# Antibody variants against a bacterial DUF1883 domain-containing protein

A loop arginine, held by two antibody aspartates in the starting model, was the most distinctive residue of the site on this bacterial DUF1883 domain-containing protein. The binder was an antibody Fv. All structures and outcomes were computed, and would need testing in the laboratory.

Target sequence: MNHLNNEFDADAGDVAEVTLDRAANVLLMDSSNYDNYKQGRKYRYYGGYATKSPVRLAVPKHGHWHVVVDLGGGPGQVRASTRLLSGASV

Starting design: VH: QVQLVQSGAEVKKPGSSVKVSCKASGYTFDFSAYSWVRQAPGQGLEWMGRINAYDGDTNYAQKFQGRVTITADKSTSTAYMELSSLRSEDTAVYYCARDLYNGFIPIFFDYWGQGTTVTVSS VL: QSVLTQPPSASGTPGQRVTISCSGSSSNIGDNKVNWYQQLPGTAPKLLIDDDDERSRGVPDRFSGSKSGTSASLAISGLQSEDEADYYCAAWDDSLSADVFGGGIKLTVL

A model of the two together, with the target as the first chain:
């Protein structure tokens, strides 16, 4: 499936802020579930179909995370950018 | 460290209102959601509603719709829950919790305040 | 009446394995992740298990979660006296557009 992927290390409570130019699926997943996603296997994720921009996804646990943006196999293209916002006071 | 510190115990008369505060520290308040959960004496946990601090969006349990107002003040990193038209059955401990909810589905409540006892009696 | 159903109590002796159940429906446990909260007497709830089976930070590996269909279970192996607490399952409910909790189960360690 055609998709955009942005990956980062993060802690629980950090926020992935995703800016979109159109409605799309915005999915947050760990590395093992991203591997499953790419291979067409069952995968776990947070997020869903977004009709507003920006989209903010809370990171649930410390780890390496992927923000995936796709159109569910539908036609067209989407532009997206992702930035990571710290949930901790630093 | 992440902390949620709530305001102190309240004694209220029926028909009045109560407003409980929940001050967050140890992280960026605006990037989280906050849920309120109550527990009547000897009873289980009951979800009341949430606010997304980053956009002000709220979601209330149907039971409390019309009586509950949840707000957030970004400048003081504080969430509030106000419950109006109090009755004796509103006597409970009221908890705030950091809610990893991002406008799609909730994930979980990872940090909880210490609880605020509200007693409603004549 | 709770949307998620739990037995009101359970008990065990130190060292035993106990299983705590939680029953729901397709609109909650069937479609959504289950979390478990532990509440020690006189304290706020604490996140124990999230995402059906993921232990929260600092939770011993003798706690484990599982889900099958519209039911979820919390298992505690090697039961210890400090496990005496109330345990709540929780999930989002699509139909209610609300978080729902089980009624709670009081675990007694004999």
């Amino acid at each position: 499936m055609n998709h955009l992927n942005n990956e980062f290390d993060a802690d629980a409570g950090d926020v992935a802020e995703v800016t979109l130019d159109r409605a799309a699926n915005v999915l947050l997943m760990d590395s093992s579930n991203y591997d499953n996603y790419k291979q067409g296997r069952k995968y776990r994720y947070y997020g869903g179909y977004a009709t507003k921009s920006p989209v903010r996804l809370a990171v649930p646990k410390h780890g390496h995370w992927h923000v995936v943006v796709d159109l569910g196999g539908g036609p067209g293209q989407v532009r997206a950018s992702t930035r990571l916002l710290s949930g901790a006071s630093v | 460290q992440v902390q949620l510190v709530q305001s102190g115990a309240e004694v209220k008369k029926p028909g009045s209102s109560v407003k409980v505060s929940c001050k967050a520290s140890g992280y960026t308040f605006d990037f989280s959601a906050y849920s309120w959960v109550r527990q009547a004496p000897g009873q289980g946990l009951e979800w009341m509603g949430r606010i997304n601090a980053y956009d002000g969006d709220t979601n209330y349990a149907q039971k409390f719709q019309g009586r509950v107002t949840i707000t957030a003040d970004k400048s003081t990193s504080t969430a509030y829950m106000e419950l109006s038209s109090l009755r004796s059955e509103d006597t409970a401990v009221y908890y705030c919790a950091r809610d990893l909810y991002n406008g799609f589905i909730p994930i979980f409540f990872d940090y909880w305040g210490q609880g605020t006892t509200v007693t409603v009696s004549s | 009446q709770s949307v998620l159903t739990q037995p009101p109590s359970a008990s065990g002796t130190p060292g035993q394995r106990v299983t705590i159940s939680c029953s729901g429906s397709s609109s909650n446990i069937g479609d959504n992740k289950v979390n478990w909260y532990q509440q020690l007497p006189g304290t706020a709830p604490k996140l124990l298990i999230d995402d059906d089976d993921e232990r929260s930070r600092g939770v011993p590996d003798r706690f484990s979660g599982s889900k099958s269909g519209t039911s979820a279970s919390l298992a505690i192996s090697g039961l210890q006296s400090e496990d005496e607490a109330d345990y709540y399952c929780a999930a989002w409910d699509d139909s209610l557009s609300a978080d729902v909790f089980g009624g709670g189960i009081k675990l007694t360690v004999l």

Antibody residues carry the prefix H: (heavy chain) or L: (light chain), and unprefixed residues belong to the target. Numbering is sequential along each chain and follows no antibody scheme.

At the start, L:D51 and L:D53 formed salt bridges with target R44, while L:D50 and L:E54 paired with K61. The heavy chain covered nonpolar residues including V15, L57, P60 and L85. Each variant was compared with the reference, meaning the best design up to that point.

(1) H:D99S ranked lower than the starting design. This CDR-H3 aspartate had no consistent contact with the target, yet the serine variant could not be placed reliably. The aspartate may have supported the shape of the loop.

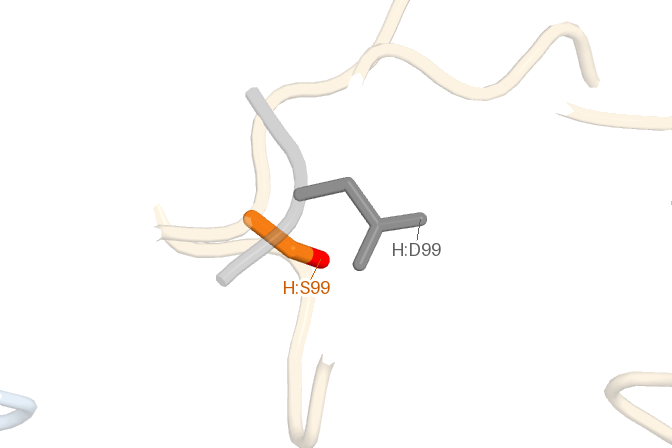
H:D99S is overlaid on the earlier pose, with the old side chain gray and the new one orange; target residues, blue in other close-ups, are too distant to appear. Here and below, any dashes link polar atoms that lie close in one sampled model; some don't hold up in repeat predictions, and the text doesn't count them.

(2) L:D50Q gave much higher predicted affinity and became the reference. This framework position lost its salt bridge with target K61, and glutamine only grazed P60 and K61. Elsewhere, L:K33 and L:D51 gained contacts with Y46 and H:F31 with G87, while the H:L100 contact with P60 and the L:D51 salt bridge with R44 disappeared. A neutral amide may have eased crowding among the light-chain acids and let the interface resettle.

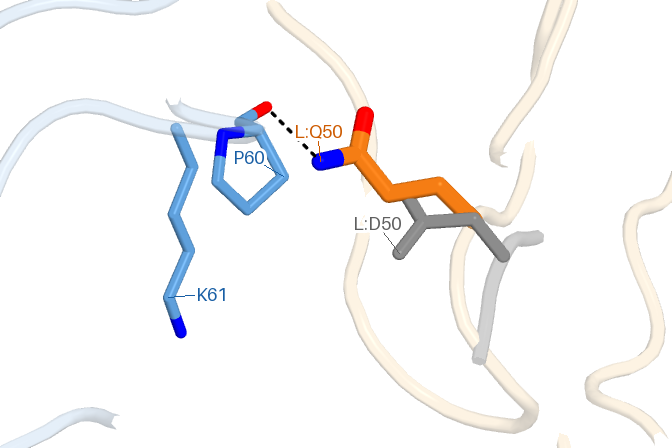
L:D50Q is shown beside target P60 and K61.

(3) With H:F31L, the modelled interaction got stronger, and the substitution was carried forward. The CDR-H1 phenylalanine had rested against target V15, L85, S86 and G87, whereas leucine kept only V15 and L85. The smaller side chain probably fitted this aliphatic patch more comfortably.

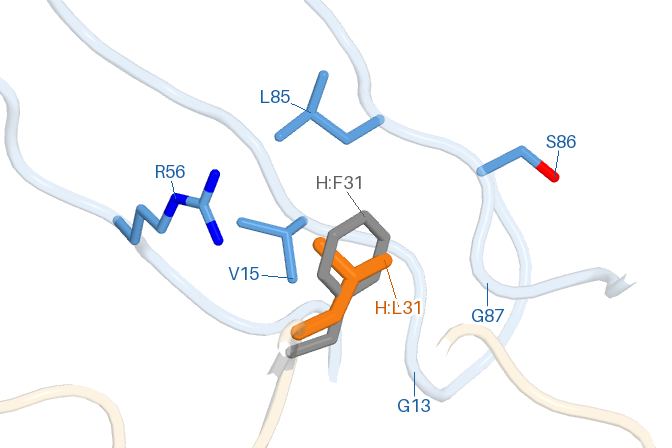
H:F31L is shown with target residues including V15, L85, S86 and G87.

(4) H:Y54W + L:Q50E ranked far lower. In the reference, H:Y54 lay against target R56 and L:Q50 hydrogen-bonded to the P60 backbone; the variant had no dependable binding geometry. Glutamate cannot ordinarily donate such a bond, and tryptophan needs more room than tyrosine, but their effects could not be separated.

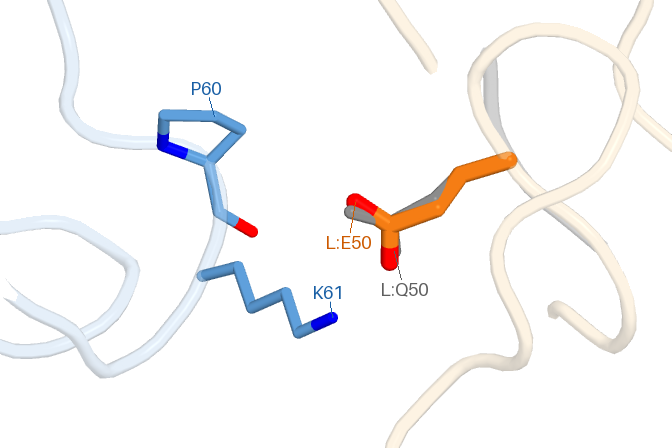
L:Q50E is overlaid on the earlier pose near target P60 and K61.

(5) H:D30W left predicted affinity essentially unchanged and was not kept. The CDR-H1 aspartate had only brushed target R56. Tryptophan settled against L85, and H:L100 gained a contact with G13, but the added packing brought no evident benefit.

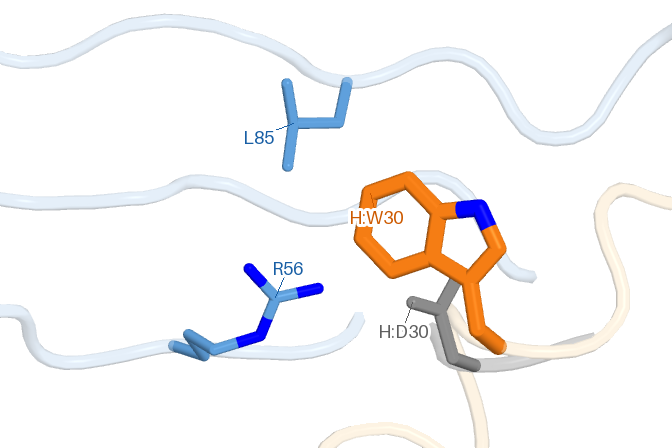
H:D30W is shown with target R56 and L85.

(6) H:Y54D weakened the modelled interaction. Like tyrosine, aspartate at this CDR-H2 position lay against target R56, and it also formed a salt bridge. An aromatic ring can cover much of an arginine side chain, which may have been worth more than a charge pair whose partners must shed water.

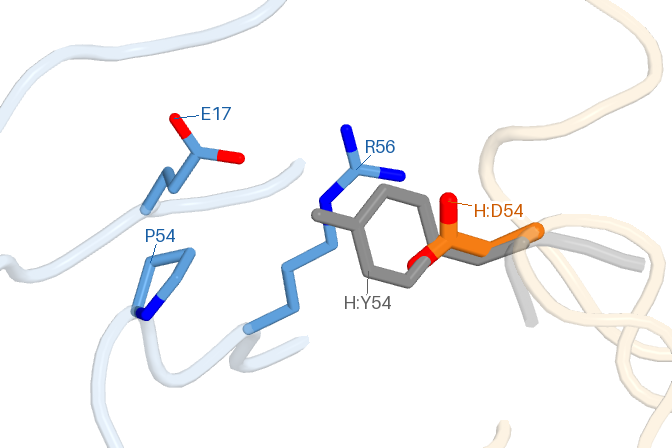
H:Y54D is shown with target E17, P54 and R56.

(7) Predicted affinity was far lower for H:N102G. The CDR-H3 asparagine had contacted target L57, and the position of the glycine variant on the target was uncertain. Both the missing side chain and a more flexible loop could have contributed.

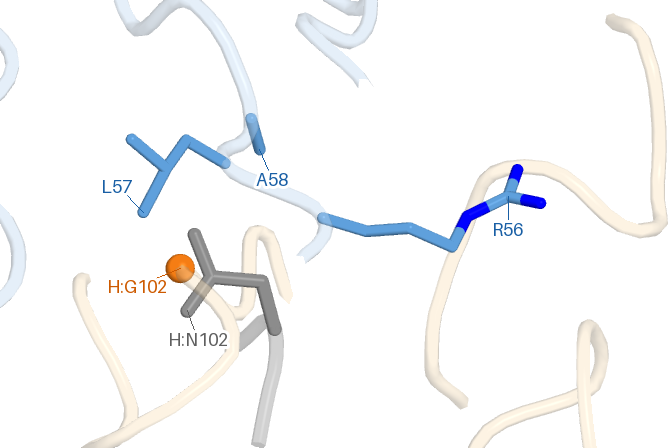
H:N102G is shown beside target R56, L57 and A58.

(8) H:F104N ranked about level with the reference, which was retained. The CDR-H3 phenylalanine had covered target G47, G48, V55 and L57, while asparagine found no lasting partner. A new hydrogen bond from H:N102 to the A58 backbone may have offset the lost packing.

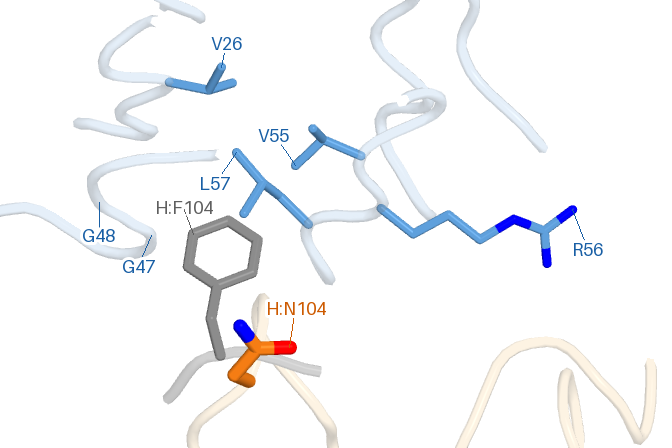
H:F104N is shown with target residues including G47, G48, V55 and L57.

(9) L:K33L made little difference to the modelled interaction and was not adopted. The CDR-L1 lysine had hydrogen-bonded to the backbone of target Y45 while sitting near the like charge of R44. Leucine made only a glancing contact with Y46. Relief of repulsion and loss of the bond may have cancelled out.

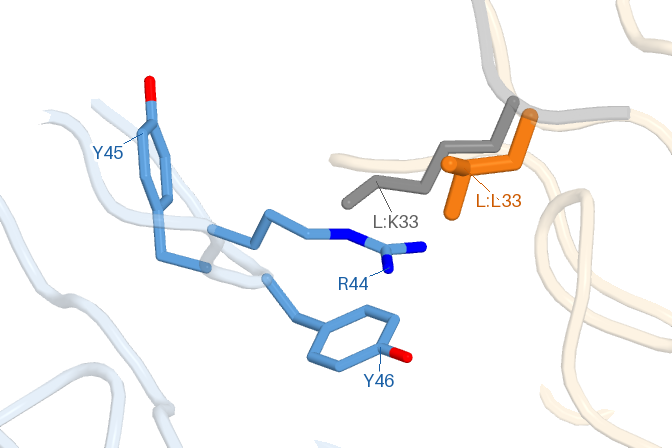
L:K33L is shown beside target R44, Y45 and Y46.

(10) The modelled interaction got much weaker with H:G26L. This CDR-H1 glycine had just reached target G87 and S89, and the leucine variant gave no reliable complex. The loop may have needed a backbone conformation favored by glycine, or lacked room for a large side chain.

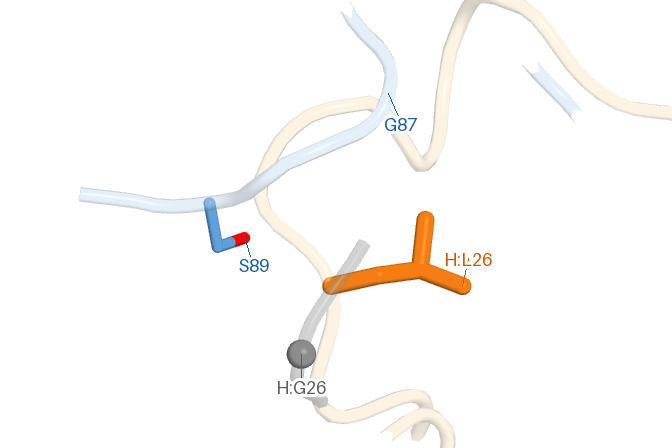
H:G26L is overlaid on the earlier pose near target G87 and S89.

(11) H:I105T ranked higher and became the reference. Neither residue at this CDR-H3 position touched the target consistently, so the contacts did not explain the gain. A smaller, more polar side chain may have suited the loop itself.

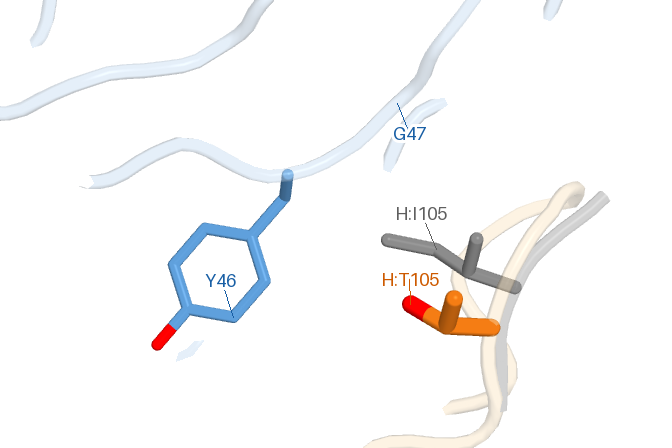
H:I105T is shown with target Y46 and G47.

(12) For H:Y54D + H:R98T, predicted affinity was much lower. H:Y54 had leaned on target R56, and H:R98 in CDR-H3 had lightly touched A12 and G13; the variant could not be positioned with confidence. H:Y54D had already ranked lower alone, but the effect of H:R98T was not isolated.

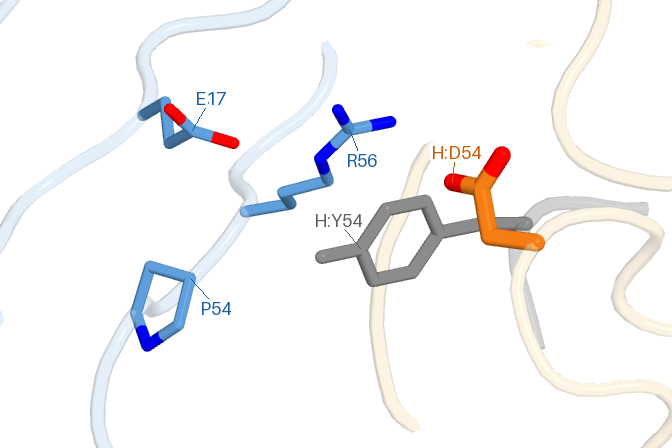
H:Y54D is overlaid on the earlier pose with target E17, P54 and R56.

(13) L:E54D left the ranking about the same, and the reference stood. Both acids at this CDR-L2 position formed a salt bridge with target K61, suggesting that the flexible lysine could accommodate either length. H:N102 lost its contact with L57 at no apparent cost.

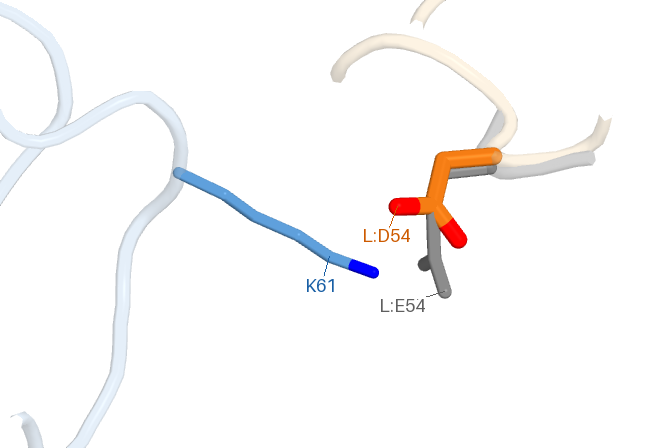
L:E54D is shown beside target K61.

(14) L:Q50D + L:S56R strengthened the modelled interaction, and both substitutions were carried forward. The restored aspartate gave up glutamine's hydrogen bond to the backbone of target P60 and only skimmed Y46 and K61. In CDR-L2, L:R56 bonded to the P60 backbone instead, where serine had made no stable contact. L:E54 gained a salt bridge with R44, and L:D51 lost its contacts with Y46. Arginine may have taken over glutamine's role while balancing the nearby acids, although neither substitution was tested alone on this reference.

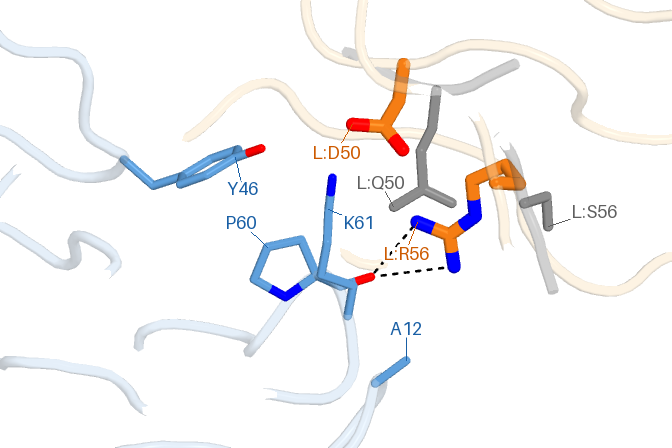
L:Q50D + L:S56R is shown with target A12, Y46, P60 and K61.

(15) H:L31F, a return to the starting residue, ranked far lower. Leucine had sat on target V15 and L85, but the antibody now adopted a different pose, with phenylalanine against G47, G48, Y49, A50, V55 and L57. Together with variant 3, this suggested that leucine suited the original patch better.

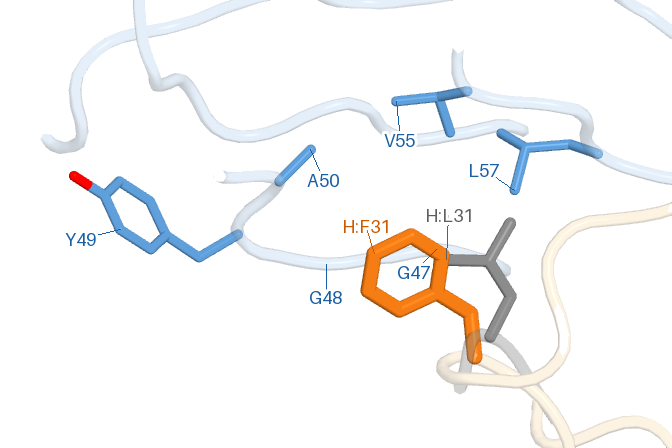
H:L31F is shown with target G47, G48, Y49, A50, V55 and L57, with the old binder overlaid on the new pose.

(16) H:L31V + H:L100V sharply lowered predicted affinity. H:L31 had contacted target V15 and L85, and H:L100 in CDR-H3 had contacted G13; no trustworthy arrangement emerged for the variant. Valine is shorter and branches nearer the backbone, so it may have fitted poorly at either position or both.

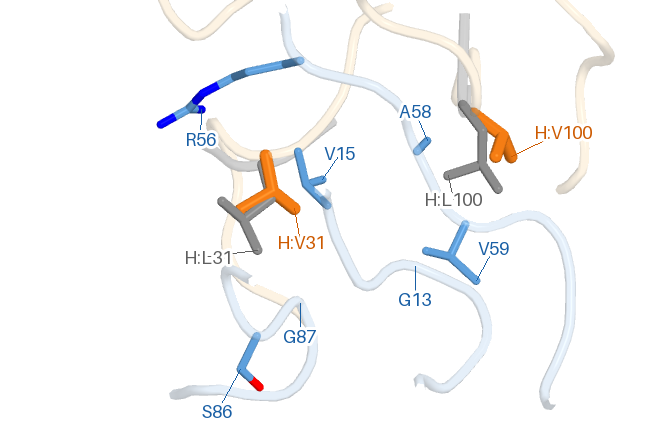
H:L31V + H:L100V is shown with target residues including G13, V15, A58 and V59.

Variant 14 was the best overall, ranking far above the start with a confidently predicted interface. It differed from the start by H:F31L + H:I105T + L:S56R, since L:D50 had been restored.

Final design: VH: QVQLVQSGAEVKKPGSSVKVSCKASGYTFDLSAYSWVRQAPGQGLEWMGRINAYDGDTNYAQKFQGRVTITADKSTSTAYMELSSLRSEDTAVYYCARDLYNGFTPIFFDYWGQGTTVTVSS VL: QSVLTQPPSASGTPGQRVTISCSGSSSNIGDNKVNWYQQLPGTAPKLLIDDDDERRRGVPDRFSGSKSGTSASLAISGLQSEDEADYYCAAWDDSLSADVFGGGIKLTVL

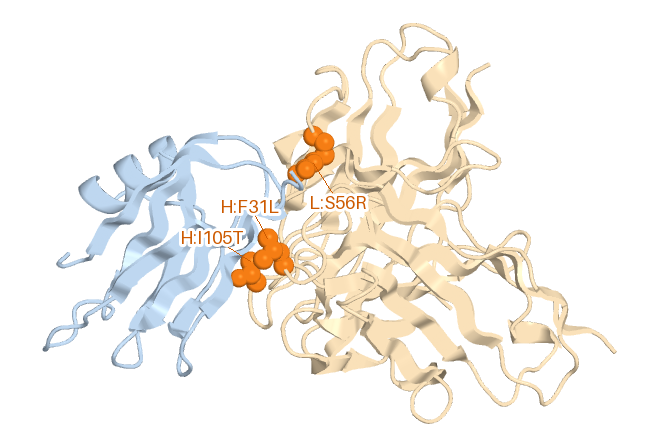
The final complex is shown with the target pale blue, the binder pale orange and the side chains that differ from the start as orange spheres.

In the heavy chain, the predictions favored leucine at H:31 against target V15 and L85, and tyrosine over aspartate at H:54 against target R56. They also favored H:G26, H:D99, H:N102 and H:T105 over the alternatives tried, possibly for reasons of loop shape. In the final model, H:Y27 and H:T28 hydrogen-bonded to the target backbone at G13, S86 and G87, while nonpolar H:L100, H:I107 and H:F108 covered G13, Y46 and P60, though none of these was varied alone.

In the light chain, the favored design presented acids at L:51, L:53 and L:54 to target R44 and K61, along with a hydrogen-bond donor for the P60 backbone, supplied by L:R56 and earlier by L:Q50. Positions H:30, H:104, L:33 and L:54 each tolerated the substitution tried. The predictions argued against phenylalanine at H:31, aspartate at H:54, leucine at H:26, serine at H:99, glycine at H:102, and shortening H:L31 and H:L100 together. Extra packing or an added salt bridge did not by itself mean higher predicted affinity.